Fitting a nanobody to a DUF4440 protein

This site poses a mixed chemical problem: a binder must cover aromatic and aliphatic side chains while satisfying the polar and charged groups beside them, which give up water when buried. The target is a DUF4440 domain-containing protein from Bacteroidota. All structures and binding effects described here come from computation, not measurement.

Target sequence: MDNKLTENSILEQENKLHSAIKNGNITALDQLLHDDLLFILPSGETITKEMDLNTYRNGALKVDELLPDIEKLNIIDDMAVITLSIKLSGKFNDVPFEASYRYIRVWKKFGDGIKVIGGSGIAIR

Starting nanobody: QLQLVESGGGLVQAGGSMRLSCAASRNIRLDVMGWHRQAPGKQRELVAKIYGGSTDYADSVKGRFTISRDNTKNTVYLQMNSLKVEDTAVYYCAAFSLDNFRAYWGQGTQVTVSS

Folding the sequences together gives this model.
Amino acid sequence: MDNKLTENSILEQENKLHSAIKNGNITALDQLLHDDLLFILPSGETITKEMDLNTYRNGALKVDELLPDIEKLNIIDDMAVITLSIKLSGKFNDVPFEASYRYIRVWKKFGDGIKVIGGSGIAIR
Amino acid sequence: QLQLVESGGGLVQAGGSMRLSCAASRNIRLDVMGWHRQAPGKQRELVAKIYGGSTDYADSVKGRFTISRDNTKNTVYLQMNSLKVEDTAVYYCAAFSLDNFRAYWGQGTQVTVSS
Repeated sequence: MDNKLTENSILEQENKLHSAIKNGNITALDQLLHDDLLFILPSGETITKEMDLNTYRNGALKVDELLPDIEKLNIIDDMAVITLSIKLSGKFNDVPFEASYRYIRVWKKFGDGIKVIGGSGIAIR
Repeated sequence: QLQLVESGGGLVQAGGSMRLSCAASRNIRLDVMGWHRQAPGKQRELVAKIYGGSTDYADSVKGRFTISRDNTKNTVYLQMNSLKVEDTAVYYCAAFSLDNFRAYWGQGTQVTVSS
């Protein structure tokens, strides 16, 4: 197959993910997130794909700016492990906020695309 | 995990009053809290919000609805007065955690206003 994972293919997926988050694009998020993903939030809470998607439903969250900073990216066969930070501004229920986070994300190549299978995040104060 | 459970809905005659409660499974002092509603076939809409000491309301409910919070009980309330048939909807409690970058929704409580 000519769909070997590269750093550029993962950076493209990260860009798609960031755009989907910024635009609240649930259809794009659904395609980028594996159905069985697990993610640990800064609170220590483990969430599933459906729990994550709920943040973007109903239009209550508006993201104004999303500024990523890629730290490290390792390709491991059909998987990749990436760390990055994100500075974010937006509104929830029209209440403005700014926040920063640091993430580790695992991507895996499947027949129907490259998808997030897991990760964790912390809030940066 | 934050869980939100709404209660207090039911059937009420137009002109009547009703108070909804949203019990949270943890402290919500730092969360952006609000009430949304969804009538059949319509999109969910923001009704009222509270963050810190600040509150605000949709124009359609100003002067009739009051949101409040009791942090000692981890509970947010929506006092609804002078109810109208058009207030009929499922009412949902919402929370947004800045630390988690995540919204949490309750399962909703039905409010039906009869003429």

Numbering is sequential along each chain and follows no antibody scheme.

Q: Step 1 makes G34S+R102G, in the nanobody's CDR1 and CDR3 loops. What happens?

A: The pair is computed to be strongly unfavorable and is dropped. Binder Gly34 only grazes target Asn93, whereas binder Arg102 forms a salt bridge with target Glu45, lies against Ile47 and Met51, and hydrogen-bonds to the Met51 backbone. The variant cannot be placed reliably. Losing the arginine is a plausible cause, but neither substitution is isolated.

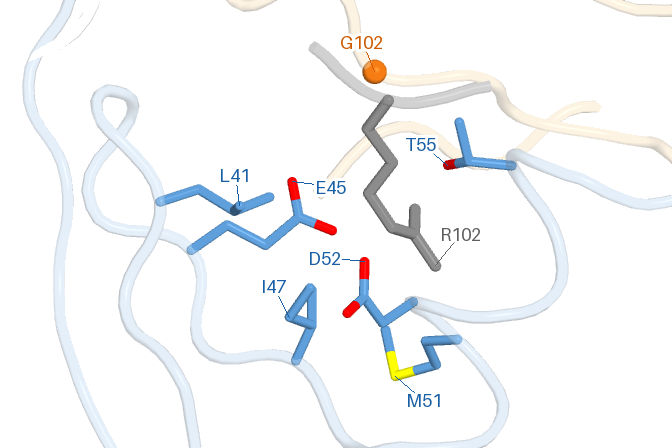
R102G overlaid on the earlier pose, with the old side chain gray, the new residue orange, and target residues including Glu45, Ile47 and Met51 blue. Only one of the repeated predictions is pictured each time, with dashes for its possible hydrogen bonds; the discussion ignores those that don't recur across predictions.

Q: What does N100S do in CDR3?

A: It is computed to be unfavorable, so asparagine stays. Serine still touches target Leu41 but loses the hydrogen bonds to the backbone and side chain of Ser43, probably because it is too short to reach.

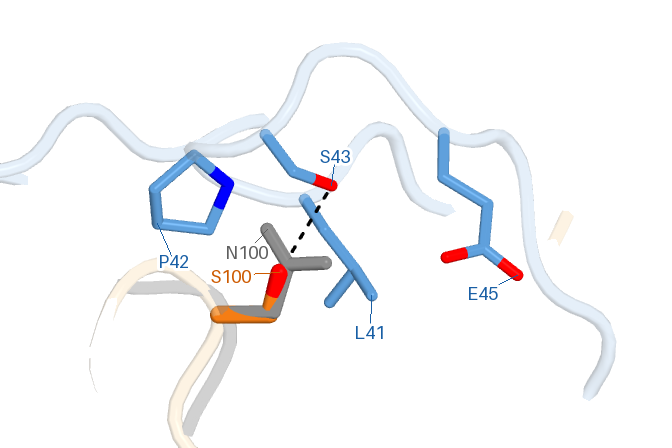
N100S beside target Leu41, Pro42, Ser43 and Glu45.

Q: How does R102H fare?

A: Computed to be favorable, it gives the best design so far. Histidine gives up the salt bridge to target Glu45 and the Met51 backbone bond, but keeps contact with Ile47 and Met51, adds Leu41 and hydrogen-bonds to Thr55. Binder Lys49 also gains a bond to the target Asp94 backbone, and binder Asn100 meets target Pro42. A compact polar ring may suit this largely hydrophobic patch better than a long charged chain.

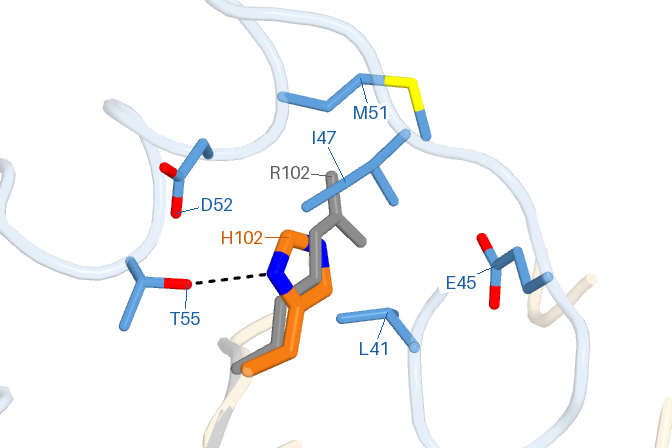
R102H among target Leu41, Glu45, Ile47, Met51 and Thr55.

Q: What follows from D99W, also in CDR3?

A: The computed effect is strongly unfavorable, and aspartate stays. Binder Asp99 touches target Ala123 and pairs with Arg125, while the tryptophan variant has no dependable pose. A bulky, uncharged ring may be hard to accommodate here.

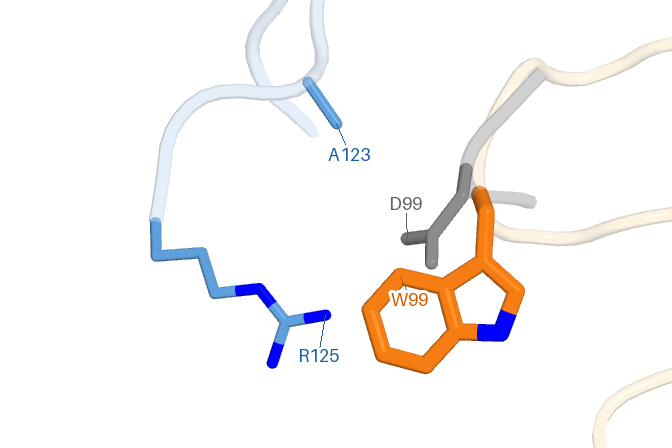
D99W overlaid on the earlier pose, near target Ala123 and Arg125.

Q: What about G34I+F96S, spanning CDR1 and CDR3?

A: Together they are computed to be strongly unfavorable, and neither is kept. Binder Phe96 rests against target Leu61, Phe92 and Phe97, of which serine retains only Phe92. Binder Ile34 just brushes target Val95. The nanobody shifts, and its His36 loses a hydrogen bond to target Asn93. Lost aromatic packing, added bulk at position 34, or both could be responsible.

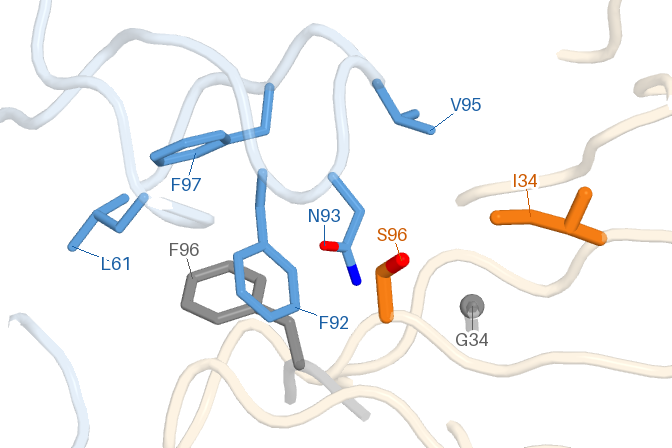
G34I+F96S with target Leu61, Phe92, Asn93, Val95 and Phe97.

Q: How does CDR3 respond to F96M+Y104R?

A: This step is computed to be strongly unfavorable and is set aside. It removes both the binder's Phe96 ring and its Tyr104, which touches and hydrogen-bonds to target Glu45. Arginine could in principle pair with that glutamate, but no trustworthy pose emerges to show new contacts.

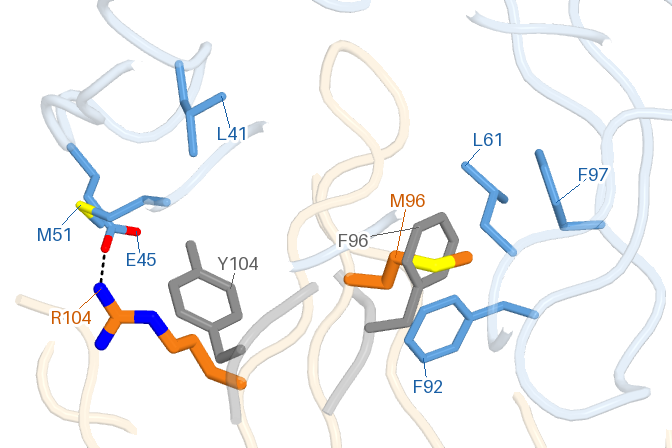
F96M+Y104R with target residues including Glu45, Leu61, Phe92 and Phe97.

Q: What does F96L do alone?

A: Leucine is computed to be strongly unfavorable, so phenylalanine remains. In a shifted pose, leucine meets target Phe92, Asn93 and Val95, leaving Leu61 and Phe97. Hydrophobicity alone seems insufficient, and the size and flat face of the ring probably matter.

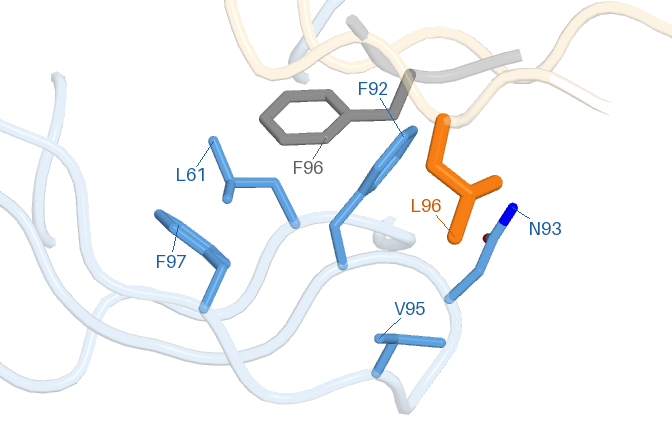
F96L with target Leu61, Phe92, Asn93, Val95 and Phe97.

Q: What is the effect of A103Q in CDR3?

A: It is computed to be strongly unfavorable and is discarded. Binder Ala103 sits against target Thr55 and Phe92, with its backbone hydrogen-bonded to Thr55. The variant's placement is uncertain, but a longer polar side chain may fit poorly where the chains approach so closely.

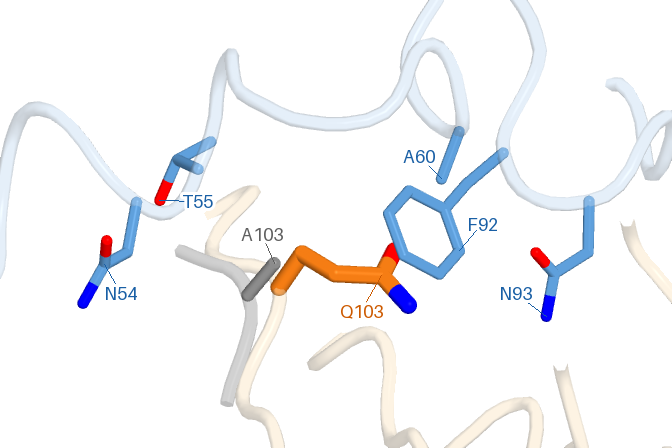
A103Q overlaid on the earlier pose, near target Thr55, Ala60 and Phe92.

Q: How does H102E compare with the best design so far?

A: Glutamate is computed to be strongly unfavorable, and histidine stays. Contacts with target Leu41, Ile47, Met51 and Thr55 disappear as the binder moves, leaving glutamate just skimming target Phe92. A negative charge is probably costly beside hydrophobic residues and target Glu45.

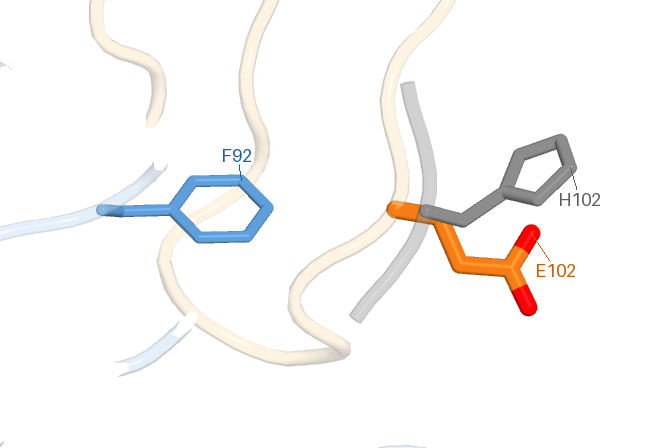
H102E near target Phe92, with the old binder overlaid on the new pose.

Q: What comes of V32I in CDR1?

A: The substitution is computed to be favorable and is carried forward with His102. Isoleucine touches target Phe92 and Val95, just as valine does. Its extra carbon may fill the space more snugly, though the unchanged partners do not explain the gain.

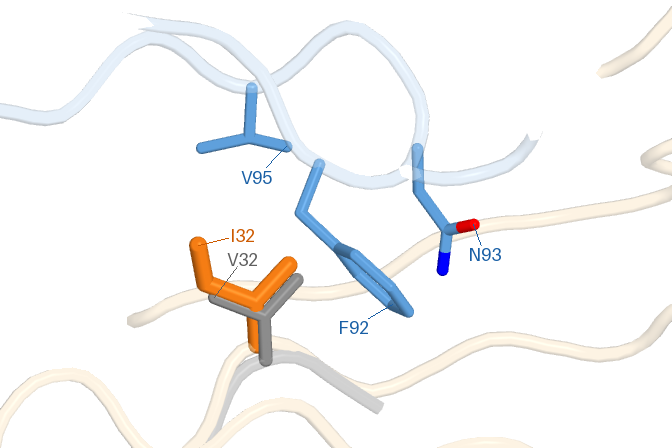
V32I beside target Phe92, Asn93 and Val95.

Q: Where does H102R+Y104N lead?

A: To a result computed to be unfavorable, so both are dropped. Arginine touches target Leu41 and Ile47 and forms a salt bridge with Asp52, but lacks histidine's contacts with Met51 and Thr55. Binder Asn104 finds no steady partner, whereas tyrosine holds target Glu45. The new salt bridge apparently fails to offset the combined losses.

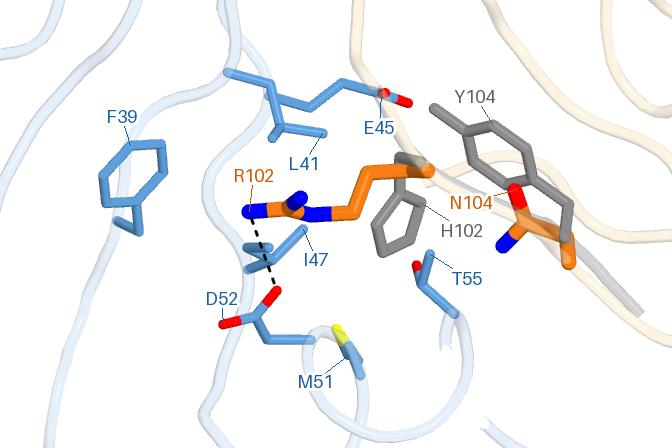
H102R+Y104N with target residues including Glu45, Met51, Asp52 and Thr55.

Q: What happens with F101I, in the middle of CDR3?

A: It is computed to be strongly unfavorable and is not adopted. Binder Phe101 reaches a hydrophobic cluster of target Ile21, Tyr56, Leu61, Leu88, Phe97 and Tyr101. Isoleucine loses Ile21, Tyr56 and Leu61, suggesting an underfilled pocket. Binder Asp99 also parts from target Ala123 and Arg125.

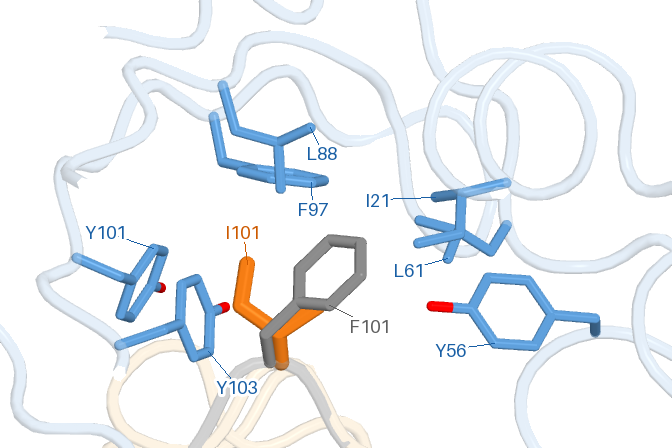
F101I among target Ile21, Tyr56, Leu61, Leu88, Phe97 and Tyr101.

Q: And F96M+F101L?

A: The combination is computed to be strongly unfavorable, so both phenylalanines stay. Binder Met96 keeps only target Phe92, and binder Leu101 misses target Ile21 and Tyr56. Both cover less of the cluster than the rings do, although their shares of the penalty are unknown.

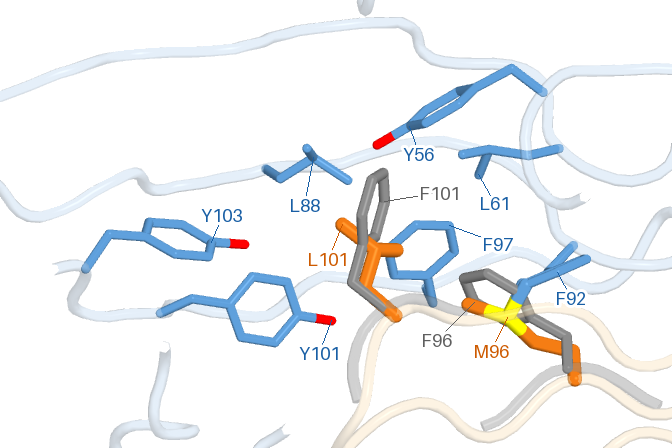
F96M+F101L with target residues including Tyr56, Leu61, Phe92 and Phe97.

Q: What do the CDR3 neighbors L98V+D99E do?

A: They are computed to be favorable, and both join the best design so far. Valine preserves leucine's contact with target Phe97 and its backbone hydrogen bond to target Tyr101. Glutamate loses the salt bridge to target Arg125 and only grazes Pro42, Tyr101 and Ala123. Elsewhere, target Glu45 gains hydrogen bonds from binder Asn100 and the binder's Leu2 backbone. The benefit may therefore be indirect, and neither substitution can be credited alone.

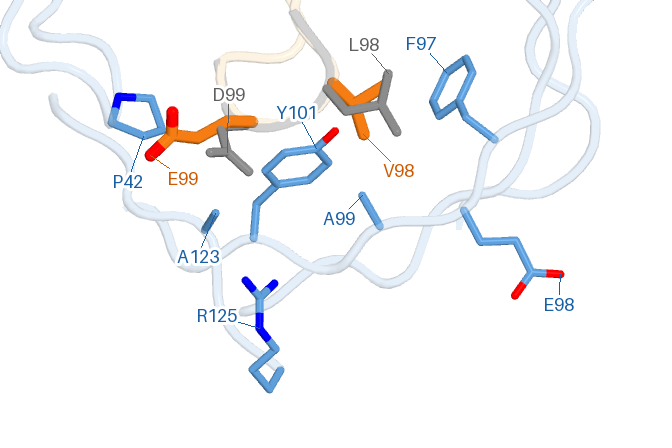
L98V+D99E with target residues including Phe97, Tyr101, Ala123 and Arg125.

Q: How does Y51F fare in CDR2?

A: It is computed to be roughly neutral, and tyrosine is retained. Either ring leans on target Val95, suggesting that the hydroxyl contributes little.

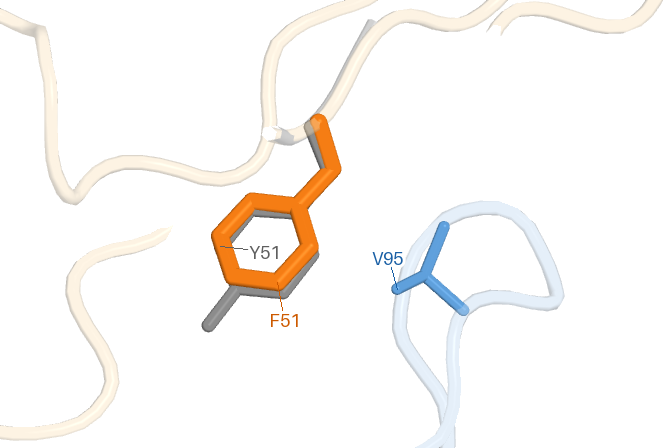
Y51F beside target Val95.

Q: What results from K49N+A103W, in CDR2 and CDR3?

A: Computed to be strongly unfavorable, the pair is rejected. Asparagine keeps lysine's hydrogen bond to the target Asn93 backbone but loses its packing against Asn93 and Val95. Tryptophan retains alanine's contacts and adds target Ala60, yet binder Leu2, Arg44 and Ala94 lose their respective contacts with target Glu45, Asn58 and Phe92. Its bulk may disturb the surrounding fit, though the lysine's loss could also matter.

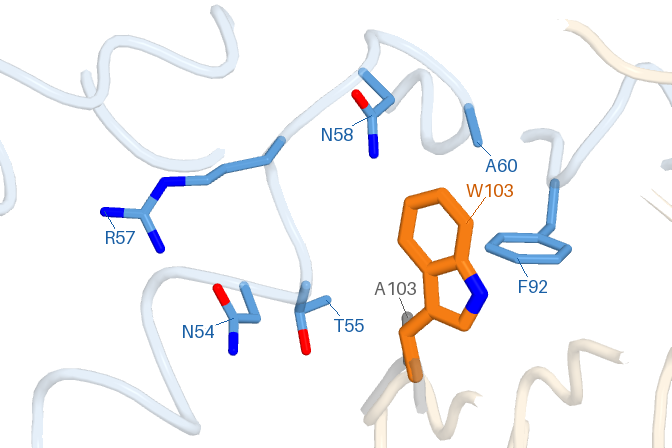
A103W with target residues including Thr55, Asn58, Ala60 and Phe92.

Q: What does V98A do?

A: The computed outcome is essentially unchanged, so valine stays. Alanine still touches target Phe97 and keeps the backbone bond to target Tyr101, which may matter more here than side-chain size.

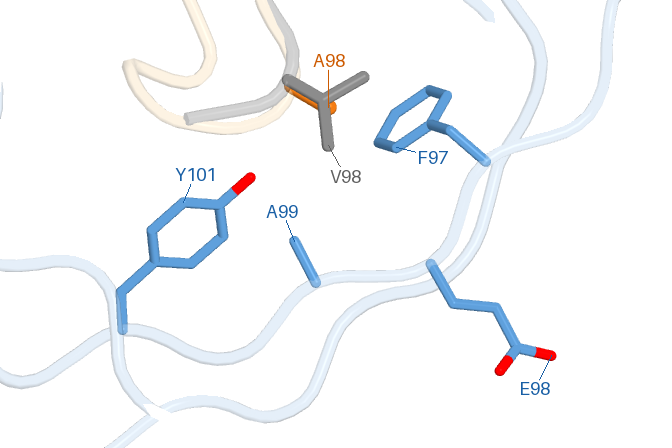
V98A beside target Phe97, Glu98, Ala99 and Tyr101.

The best design overall carries V32I+L98V+D99E+R102H. It is computed to be far more favorable than the start, and its interface is predicted with confidence.

Final nanobody: QLQLVESGGGLVQAGGSMRLSCAASRNIRLDIMGWHRQAPGKQRELVAKIYGGSTDYADSVKGRFTISRDNTKNTVYLQMNSLKVEDTAVYYCAAFSVENFHAYWGQGTQVTVSS

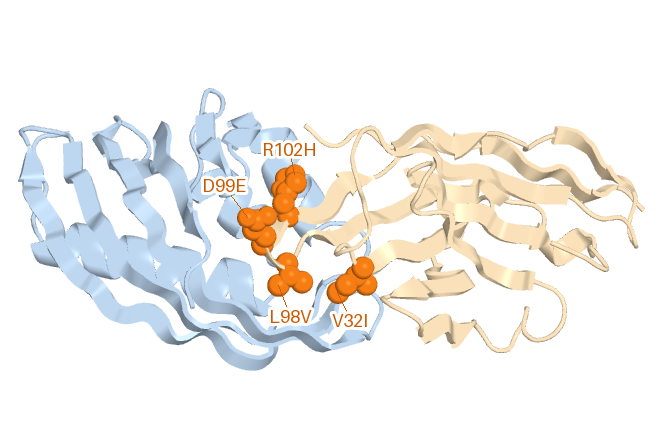
The final complex, with the target pale blue, the binder pale orange, and side chains that differ from the start as orange spheres.

For this target, the predictions favor an interface carried by CDR3, with phenylalanines at binder positions 96 and 101 covering the hydrophobic cluster around target Leu61 and Phe97. Beside them, they favor binder His102 against target Leu41, Ile47, Met51 and Thr55, binder Asn100 bonded to target Ser43, and binder Ile32 against target Phe92 and Val95. The binder's Ala103 is best left small, and its Val98 and Glu99 are favored as a pair. Keeping binder Gly34, Lys49 and Tyr104 is prudent, though that evidence comes only from paired substitutions.

The predictions tolerate phenylalanine at binder position 51 and alanine at 98. They disfavor the nonaromatic replacements tried at 96 and 101, tryptophan at 99, serine at 100, glutamate at 102 and glutamine at 103. Across these steps, close packing and well-placed hydrogen bonds appear to count for more than preserving salt bridges.